Biochemist: A lone arginine stands among the acids and leucines of this site, on a carrier domain-containing protein from Mycobacteriales.

The target sequence is MSDTTTSTSIDVVEFLEAVTEEVARINDLDVEDIEVSLESSLVEALELDSLGILELVLCLQSRYDATIAEEDVKGSSTVQDFLELVERGRA

Our 87-residue minibinder starts as SSAIARRRNAFIKELKRQVFELVKLLLNDAELADLFKEVSANGRRIFAMKMAGRSPEGVFDRMLKKAGISEADRKRIIASLLAFVRQ

The predicted pose of the binder on its target:
């Protein structure tokens, strides 16, 4: 629970909270009005357009010290896709 | 109301798009991420100033200066942003 010293694995709960907060900021919503799961579609469920997706990518790269390739972003449709990209792109 | 919130959200989304096009050749990704956060944080205020007929010039200058943009570039960018706001 409080063990933060070992894993390169990203805590899924913390990741979903980070995405929720950033989507709320991007779309000017309250976090309590947003439901985010790994299955959530970036475009359909979270209502992100291309600029919103860029903002989310920039946030995740900064937060997790990760590099995400543009071609991989274009092939992504769900929050789980982004989690996997962040996991693979971490320094 | 939801109608005003929808107009505000549309305005802020377009403002971010305008900012991006004006600064994308001037900032790296980290600087751009930080600037987007500042635009989001000030977006409701900028929209309220627009609706009240007040100029948000000072707010734009502060955000762009914080992003490290030179005075000459800030003047040019602000002129474009003010033109957008006045629509």
């Amino acid at each position: 629970m409080s063990d933060t010293t070992t894993s390169t694995s990203i805590d899924v709960v913390e990741f979903l909270e980070a995405v929720t907060e950033e989507v709320a900021r991007i779309n000017d919503l309250d976090v309590e009005d947003i439901e985010v799961s790994l299955e959530s579609s970036l475009v359909e469920a979270l209502e992100l357009d291309s600029l919103g997706i860029l903002e989310l990518v920039l946030c995740l790269q900064s937060r997790y010290d990760a590099t995400i390739a543009e071609e991989d972003v274009k092939g992504s449709s769900t929050v789980q896709d982004f989690l996997e990209l962040v996991e693979r792109g971490r320094a | 109301s939801s109608a005003i919130a929808r107009r505000r959200n549309a305005f802020i989304k377009e403002l971010k798009r305008q900012v991006f096009e004006l600064v994308k050749l001037l900032l790296n990704d980290a600087e751009l991420a930080d600037l987007f956060k500042e635009v989001s944080a000030n977006g409701r205020r900028i929209f309220a100033m627009k609706m009240a007929g007040r100029s948000p010039e000072g707010v734009f200058d502060r955000m762009l200066k914080k992003a490290g943009i030179s005075e000459a570039d800030r003047k040019r960018i602000i002129a474009s942003l003010l033109a957008f706001v006045r629509q």

Structural biologist: That is the target's Arg25, and the binder meets the site with its first two helices. All structures and binding outcomes here are computed, not measured. Each mutant alters the template, our best binder so far.

Biochemist: Would L32E, K37Y and S40W be preferred over the template?

Structural biologist: No, predicted binding is far worse. Leu32 ordinarily touches target Leu58, while Lys37 and Ser40 meet target Arg25. The mutant has no reliable pose, and no single mutation can be blamed.

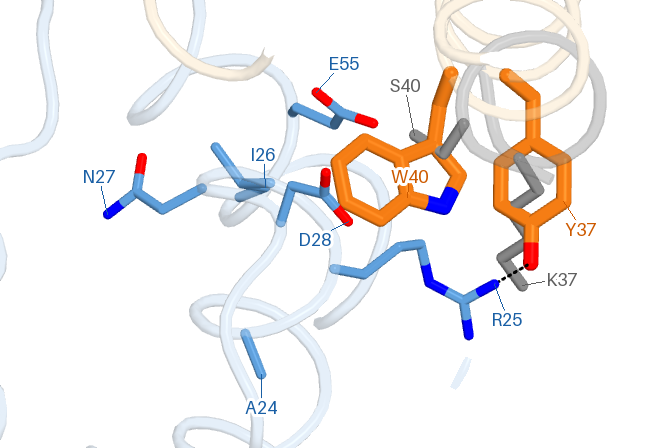
S40W and K37Y near target Arg25, with old side chains gray, new ones orange and target residues blue. Here and below, any dashes link polar atoms that lie close in one sampled model; some don't hold up in repeat predictions, and the text doesn't count them.

Biochemist: Assume D29S. Is binding predicted to drop?

Structural biologist: Yes, it is. Asp29, in helix 2, rests against target Leu58; the shorter serine only grazes Leu58 and Gln61, probably covering too little. Binder Lys13 also loses its salt bridge to target Asp49.

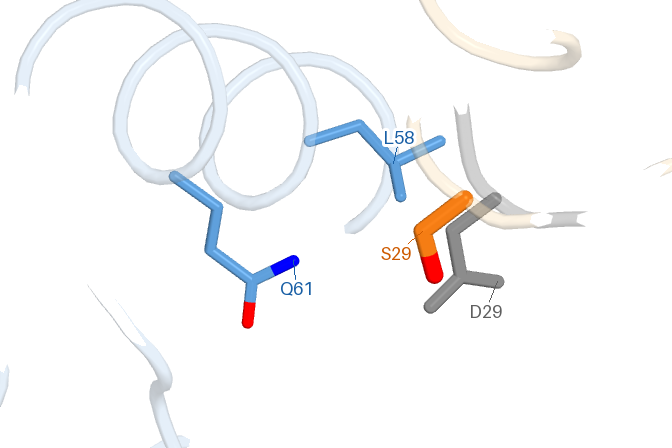
D29S beside target Leu58 and Gln61.

Biochemist: Do K16E, D29L and F36H together help or hurt?

Structural biologist: They hurt predicted binding badly, leaving placement uncertain. In the template, Lys16 pairs with target Glu55, and Phe36 lies against target Leu51, Glu55 and Leu58. Charge reversal and a more polar ring could both contribute.

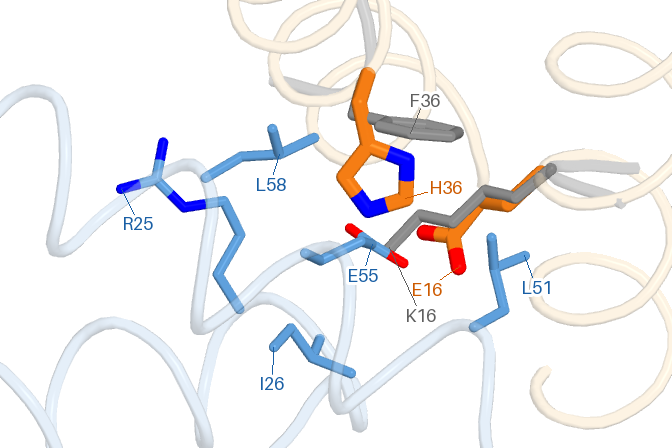
F36H and K16E overlaid on the template's pose, near target Leu51, Glu55 and Leu58.

Biochemist: If the binder carried F20W, D29Y and K37D, would binding strengthen?

Structural biologist: No, it is expected to weaken greatly, with no dependable pose. Phe20, in helix 1, contacts target Leu51 and Leu54. Tryptophan might crowd them, but the other mutations cloud that inference.

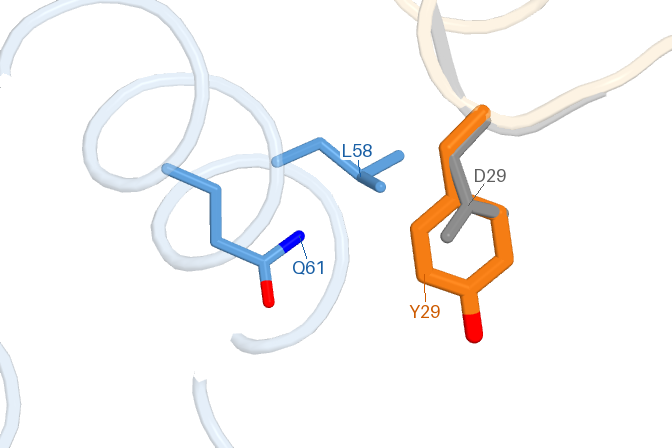
D29Y overlaid on the template's pose, beside target Leu58 and Gln61.

Biochemist: Would D29I be favored over the template?

Structural biologist: No, predicted binding is much poorer, and the pose is uncertain. Isoleucine might seem a better neighbor than aspartate for target Leu58, so the contacts don't explain this.

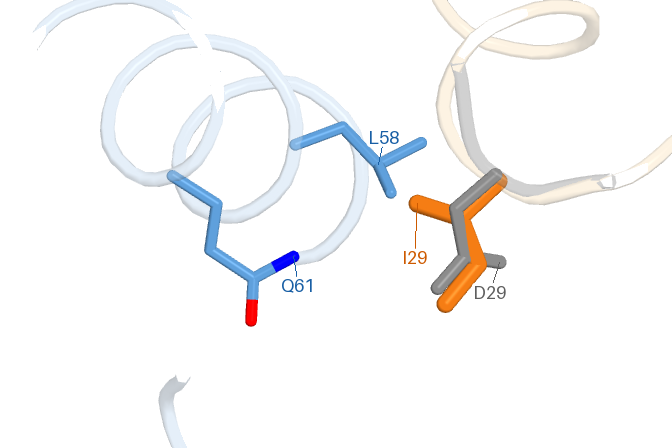
D29I overlaid on the template's pose, beside target Leu58 and Gln61.

Biochemist: Suppose we introduce R8Y. Does predicted binding fall?

Structural biologist: Yes, steeply, and the binder has no clear placement. Arg8, in helix 1, forms a salt bridge with Asp28 on a target loop. Neutral tyrosine cannot, which probably accounts for the loss.

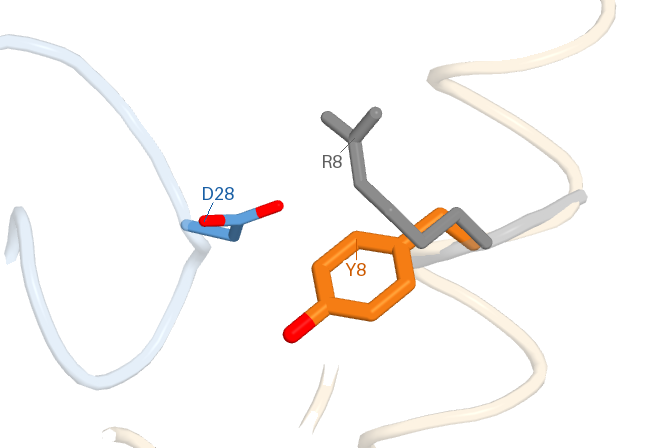
R8Y overlaid on the template's pose, beside target Asp28.

Biochemist: Do K16R, L32I and K37E help or hurt?

Structural biologist: They hurt considerably in the predictions, and no trustworthy pose emerges. Glutamate should relieve Lys37's repulsion with target Arg25, but any benefit is hidden among changes to the residues facing target Glu55 and Leu58.

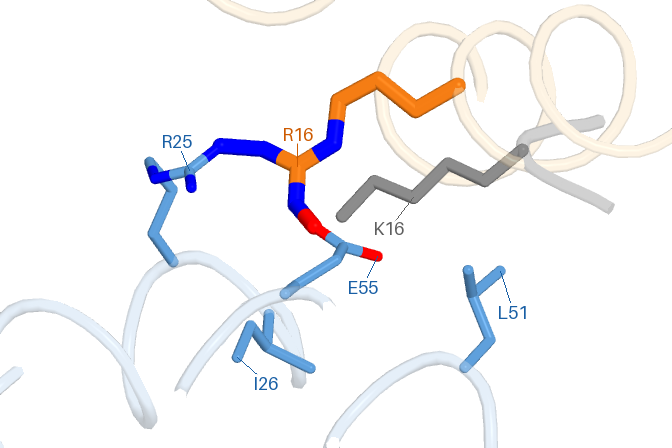
K16R near target Arg25, Ile26, Leu51 and Glu55.

Biochemist: With K13D, A33V and S40A, would binding get stronger?

Structural biologist: No, modelled binding is far weaker, without a settled pose. Aspartate could repel target Asp49, Lys13's partner, and valine could crowd target Leu58, which Ala33 touches. Neither is isolated.

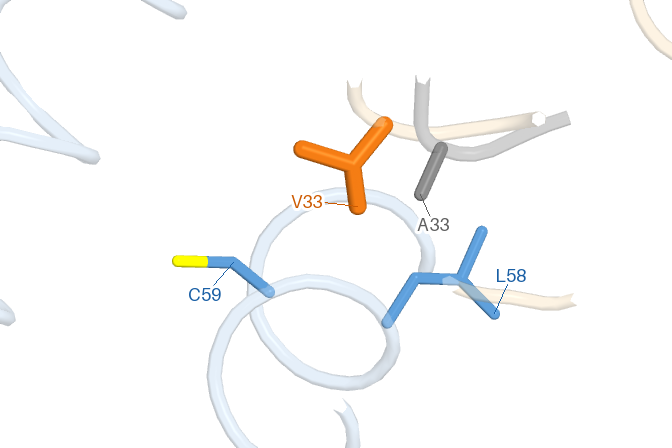
A33V beside target Leu58 and Cys59.

Biochemist: Would R45E be preferred?

Structural biologist: No, predicted binding is about equal, so the template stays. Neither side chain at this helix 2 position makes steady target contact. Lys13's salt bridge to target Asp49 disappears, suggesting it is dispensable.

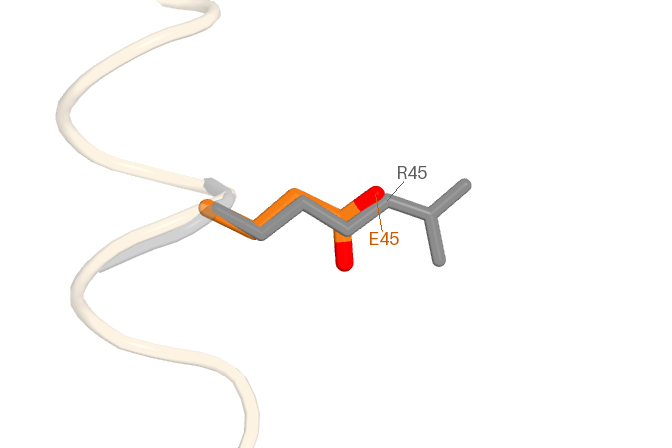
R45E, with no target residue close enough to draw.

Biochemist: Assume R44Y. Is binding expected to drop?

Structural biologist: Yes, sharply, with the pose in doubt. Arg44 reaches from helix 2 to form another salt bridge with target Asp28. That acid apparently needs both binder arginines.

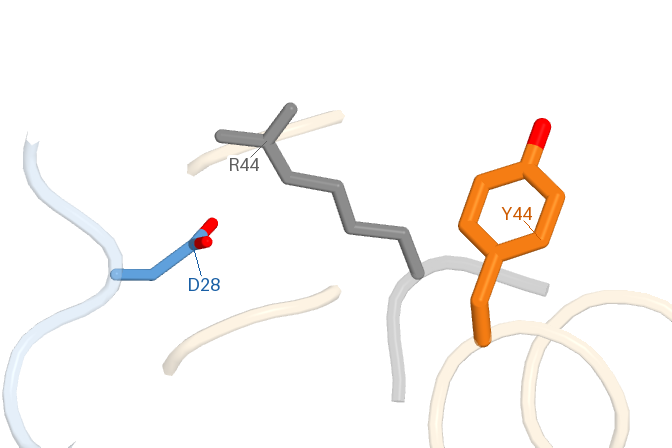
R44Y beside target Asp28.

Biochemist: Does K16E alone help or hurt?

Structural biologist: It hurts predicted binding severely, and placement becomes unreliable. Lys16, in helix 1, lies against target Glu55 and pairs with its charge. Glutamate presumably turns that attraction into repulsion.

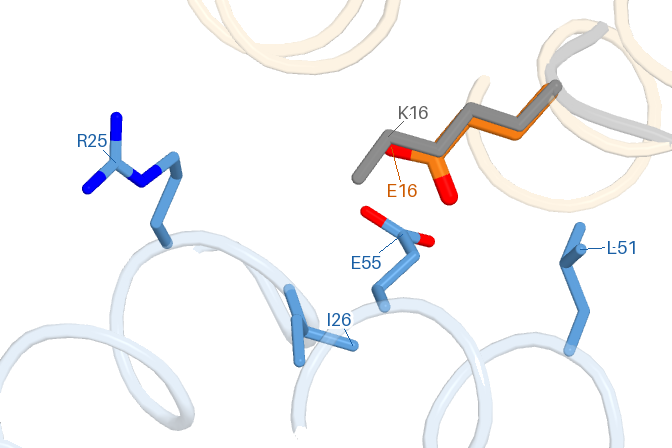
K16E overlaid on the template's pose, near target Ile26 and Glu55.

Biochemist: If the binder carried R17M, would it bind more tightly?

Structural biologist: No, it is predicted to bind far less well, with no convincing pose. Methionine is long but uncharged, so the likely cost is Arg17's salt bridge from helix 1 to target Asp49.

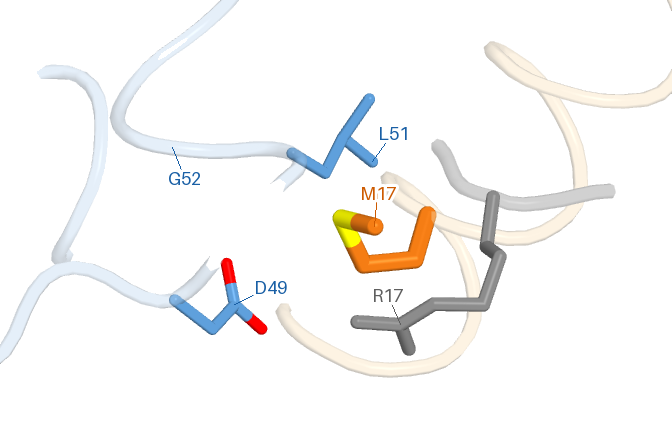
R17M overlaid on the template's pose, near target Asp49 and Leu51.

Biochemist: Would N9R be favored over the template?

Structural biologist: Yes, predicted binding is far better, and this becomes the template. Asn9, in helix 1, only brushes target Asn27 and Asp28. Arginine lies against both and reaches target Leu29, while binder Ile12 gains contact with Asp28. Greater reach probably helps; the charge may suit this acidic loop too, though no new salt bridge appears.

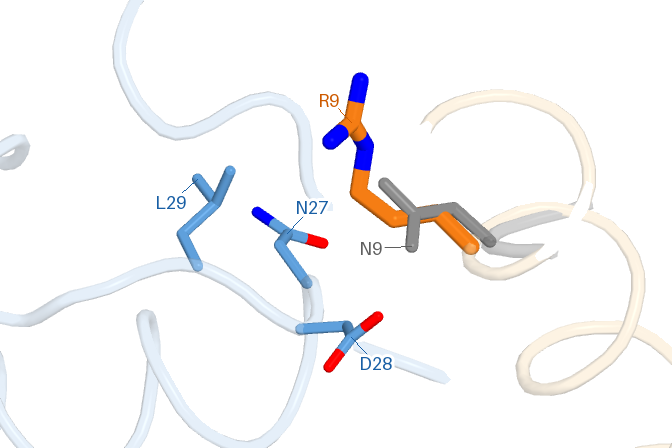
N9R beside target Asn27, Asp28 and Leu29.

Biochemist: Suppose we add K13H, L22G and R45Q. Does predicted binding drop?

Structural biologist: No, it rises, and all three carry forward. His13 keeps lysine's packing against target Asp49 but trades the salt bridge for a hydrogen bond. Positions 22 and 45 make no steady target contact before or after. Histidine is a tempting explanation, but the credit cannot be divided.

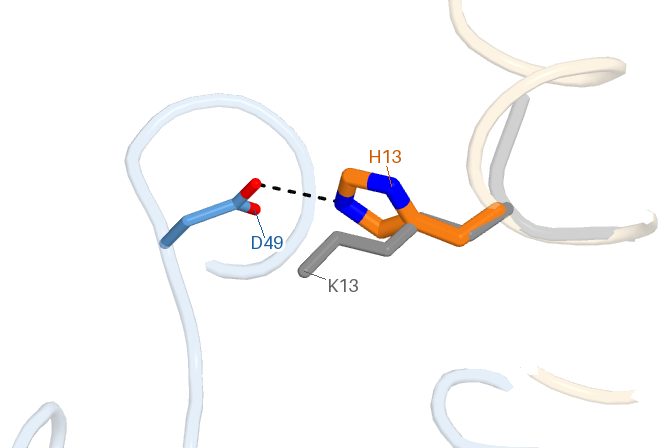
K13H beside target Asp49.

Biochemist: Does F36L help or hurt?

Structural biologist: It hurts predicted binding. Phe36, in helix 2, spans target Leu51, Glu55 and Leu58, whereas leucine touches only Glu55. The larger ring seems necessary to cover both target leucines.

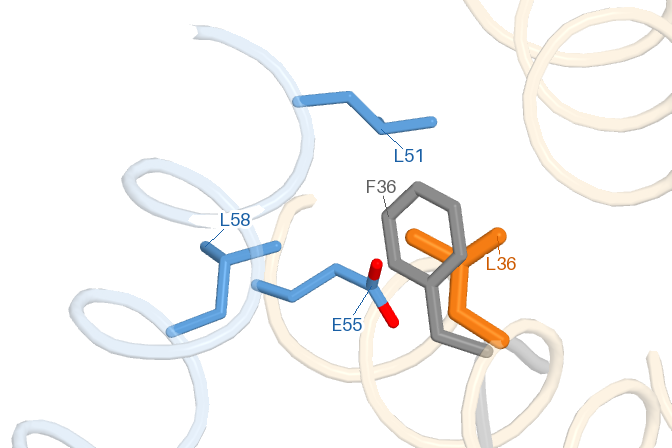
F36L near target Leu51, Glu55 and Leu58.

Biochemist: With K16R alone, would binding strengthen?

Structural biologist: No, it is predicted to weaken. Arginine keeps the salt bridge to target Glu55, but loses lysine's packing there and its hydrogen bond to the backbone of target Ile26. Binder His13 also stops packing against target Asp49. Shape appears to matter alongside charge.

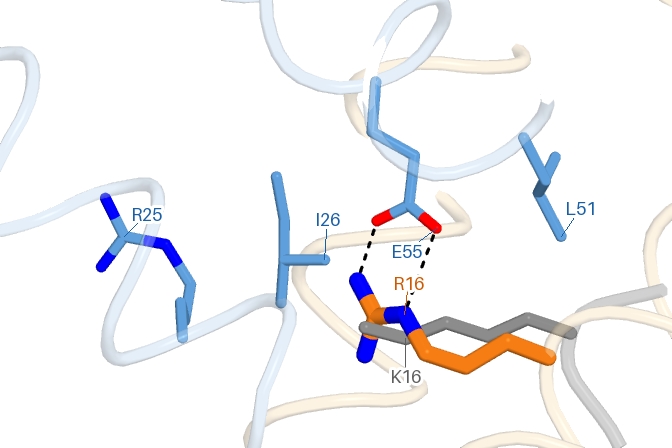
K16R near target Ile26 and Glu55.

Biochemist: Would K16M, D29Q and S40V be preferred?

Structural biologist: No, computed binding is much worse, with no secure pose. Methionine cannot make Lys16's polar contacts, but the mutant also replaces Asp29, now hydrogen-bonded to target Gln61, and Ser40 beside target Arg25. Any could matter.

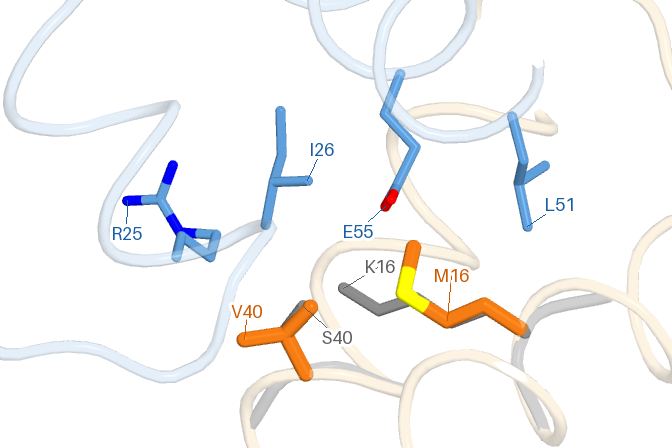
K16M and S40V overlaid on the template's pose, near target Arg25, Ile26 and Glu55.

Biochemist: Assume H13F, K16R and F36I. Is binding predicted to fall?

Structural biologist: Yes, a long way, and the pose is unresolved. Phenylalanine cannot make His13's hydrogen bond to target Asp49, isoleucine lacks Phe36's ring, and K16R is already unfavorable alone. The costs may accumulate.

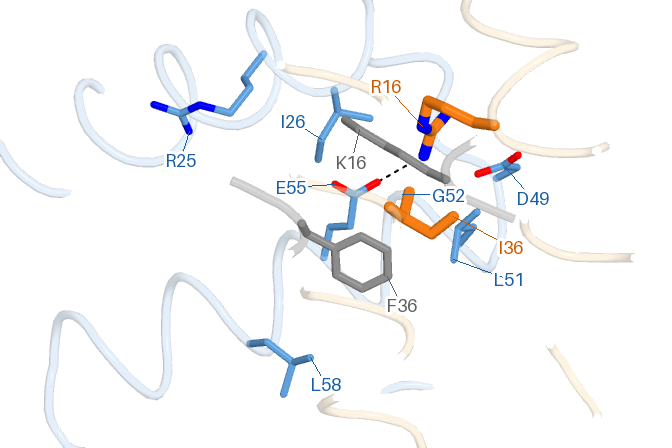
K16R and F36I near target Ile26, Leu51, Glu55 and Leu58.

Biochemist: Which design comes out best?

Structural biologist: The one carrying N9R, K13H, L22G and R45Q. It has a confidently modelled interface and far better predicted binding than the start.

Its sequence is SSAIARRRRAFIHELKRQVFEGVKLLLNDAELADLFKEVSANGRQIFAMKMAGRSPEGVFDRMLKKAGISEADRKRIIASLLAFVRQ

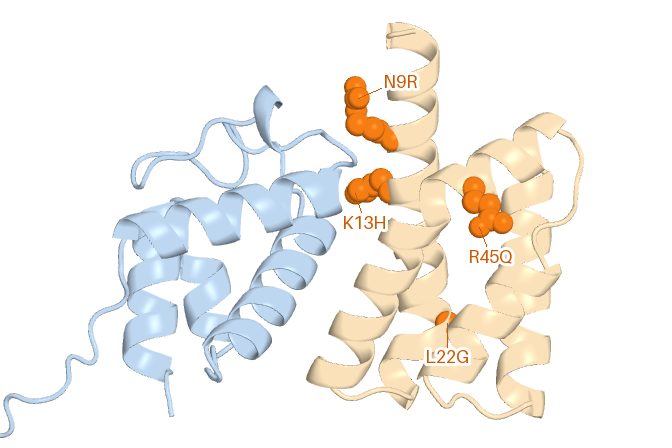
The final complex, target pale blue and binder pale orange, with side chains that differ from the start as orange spheres.

Biochemist: What does this target want from a binder?

Structural biologist: The predictions favor positive side chains facing its acids: binder Arg8 and Arg44 at Asp28, Arg17 at Asp49, and specifically lysine at 16, between Glu55 and the Ile26 backbone. They also favor a long arginine at 9, along target residues 27 to 29. Histidine at 13 fits beside target Asp49, though its own contribution is unknown.

For the target's leucines, they favor keeping binder Phe36 and Asp29. Binder Phe20, Leu32 and Ala33 complete that patch, and Ser40 meets target Arg25, but none is tested alone. Avoid neutralizing the arginines at 8, 17 and 44, reversing or enlarging Lys16, shrinking Phe36, or assuming that a greasier residue at 29 will help.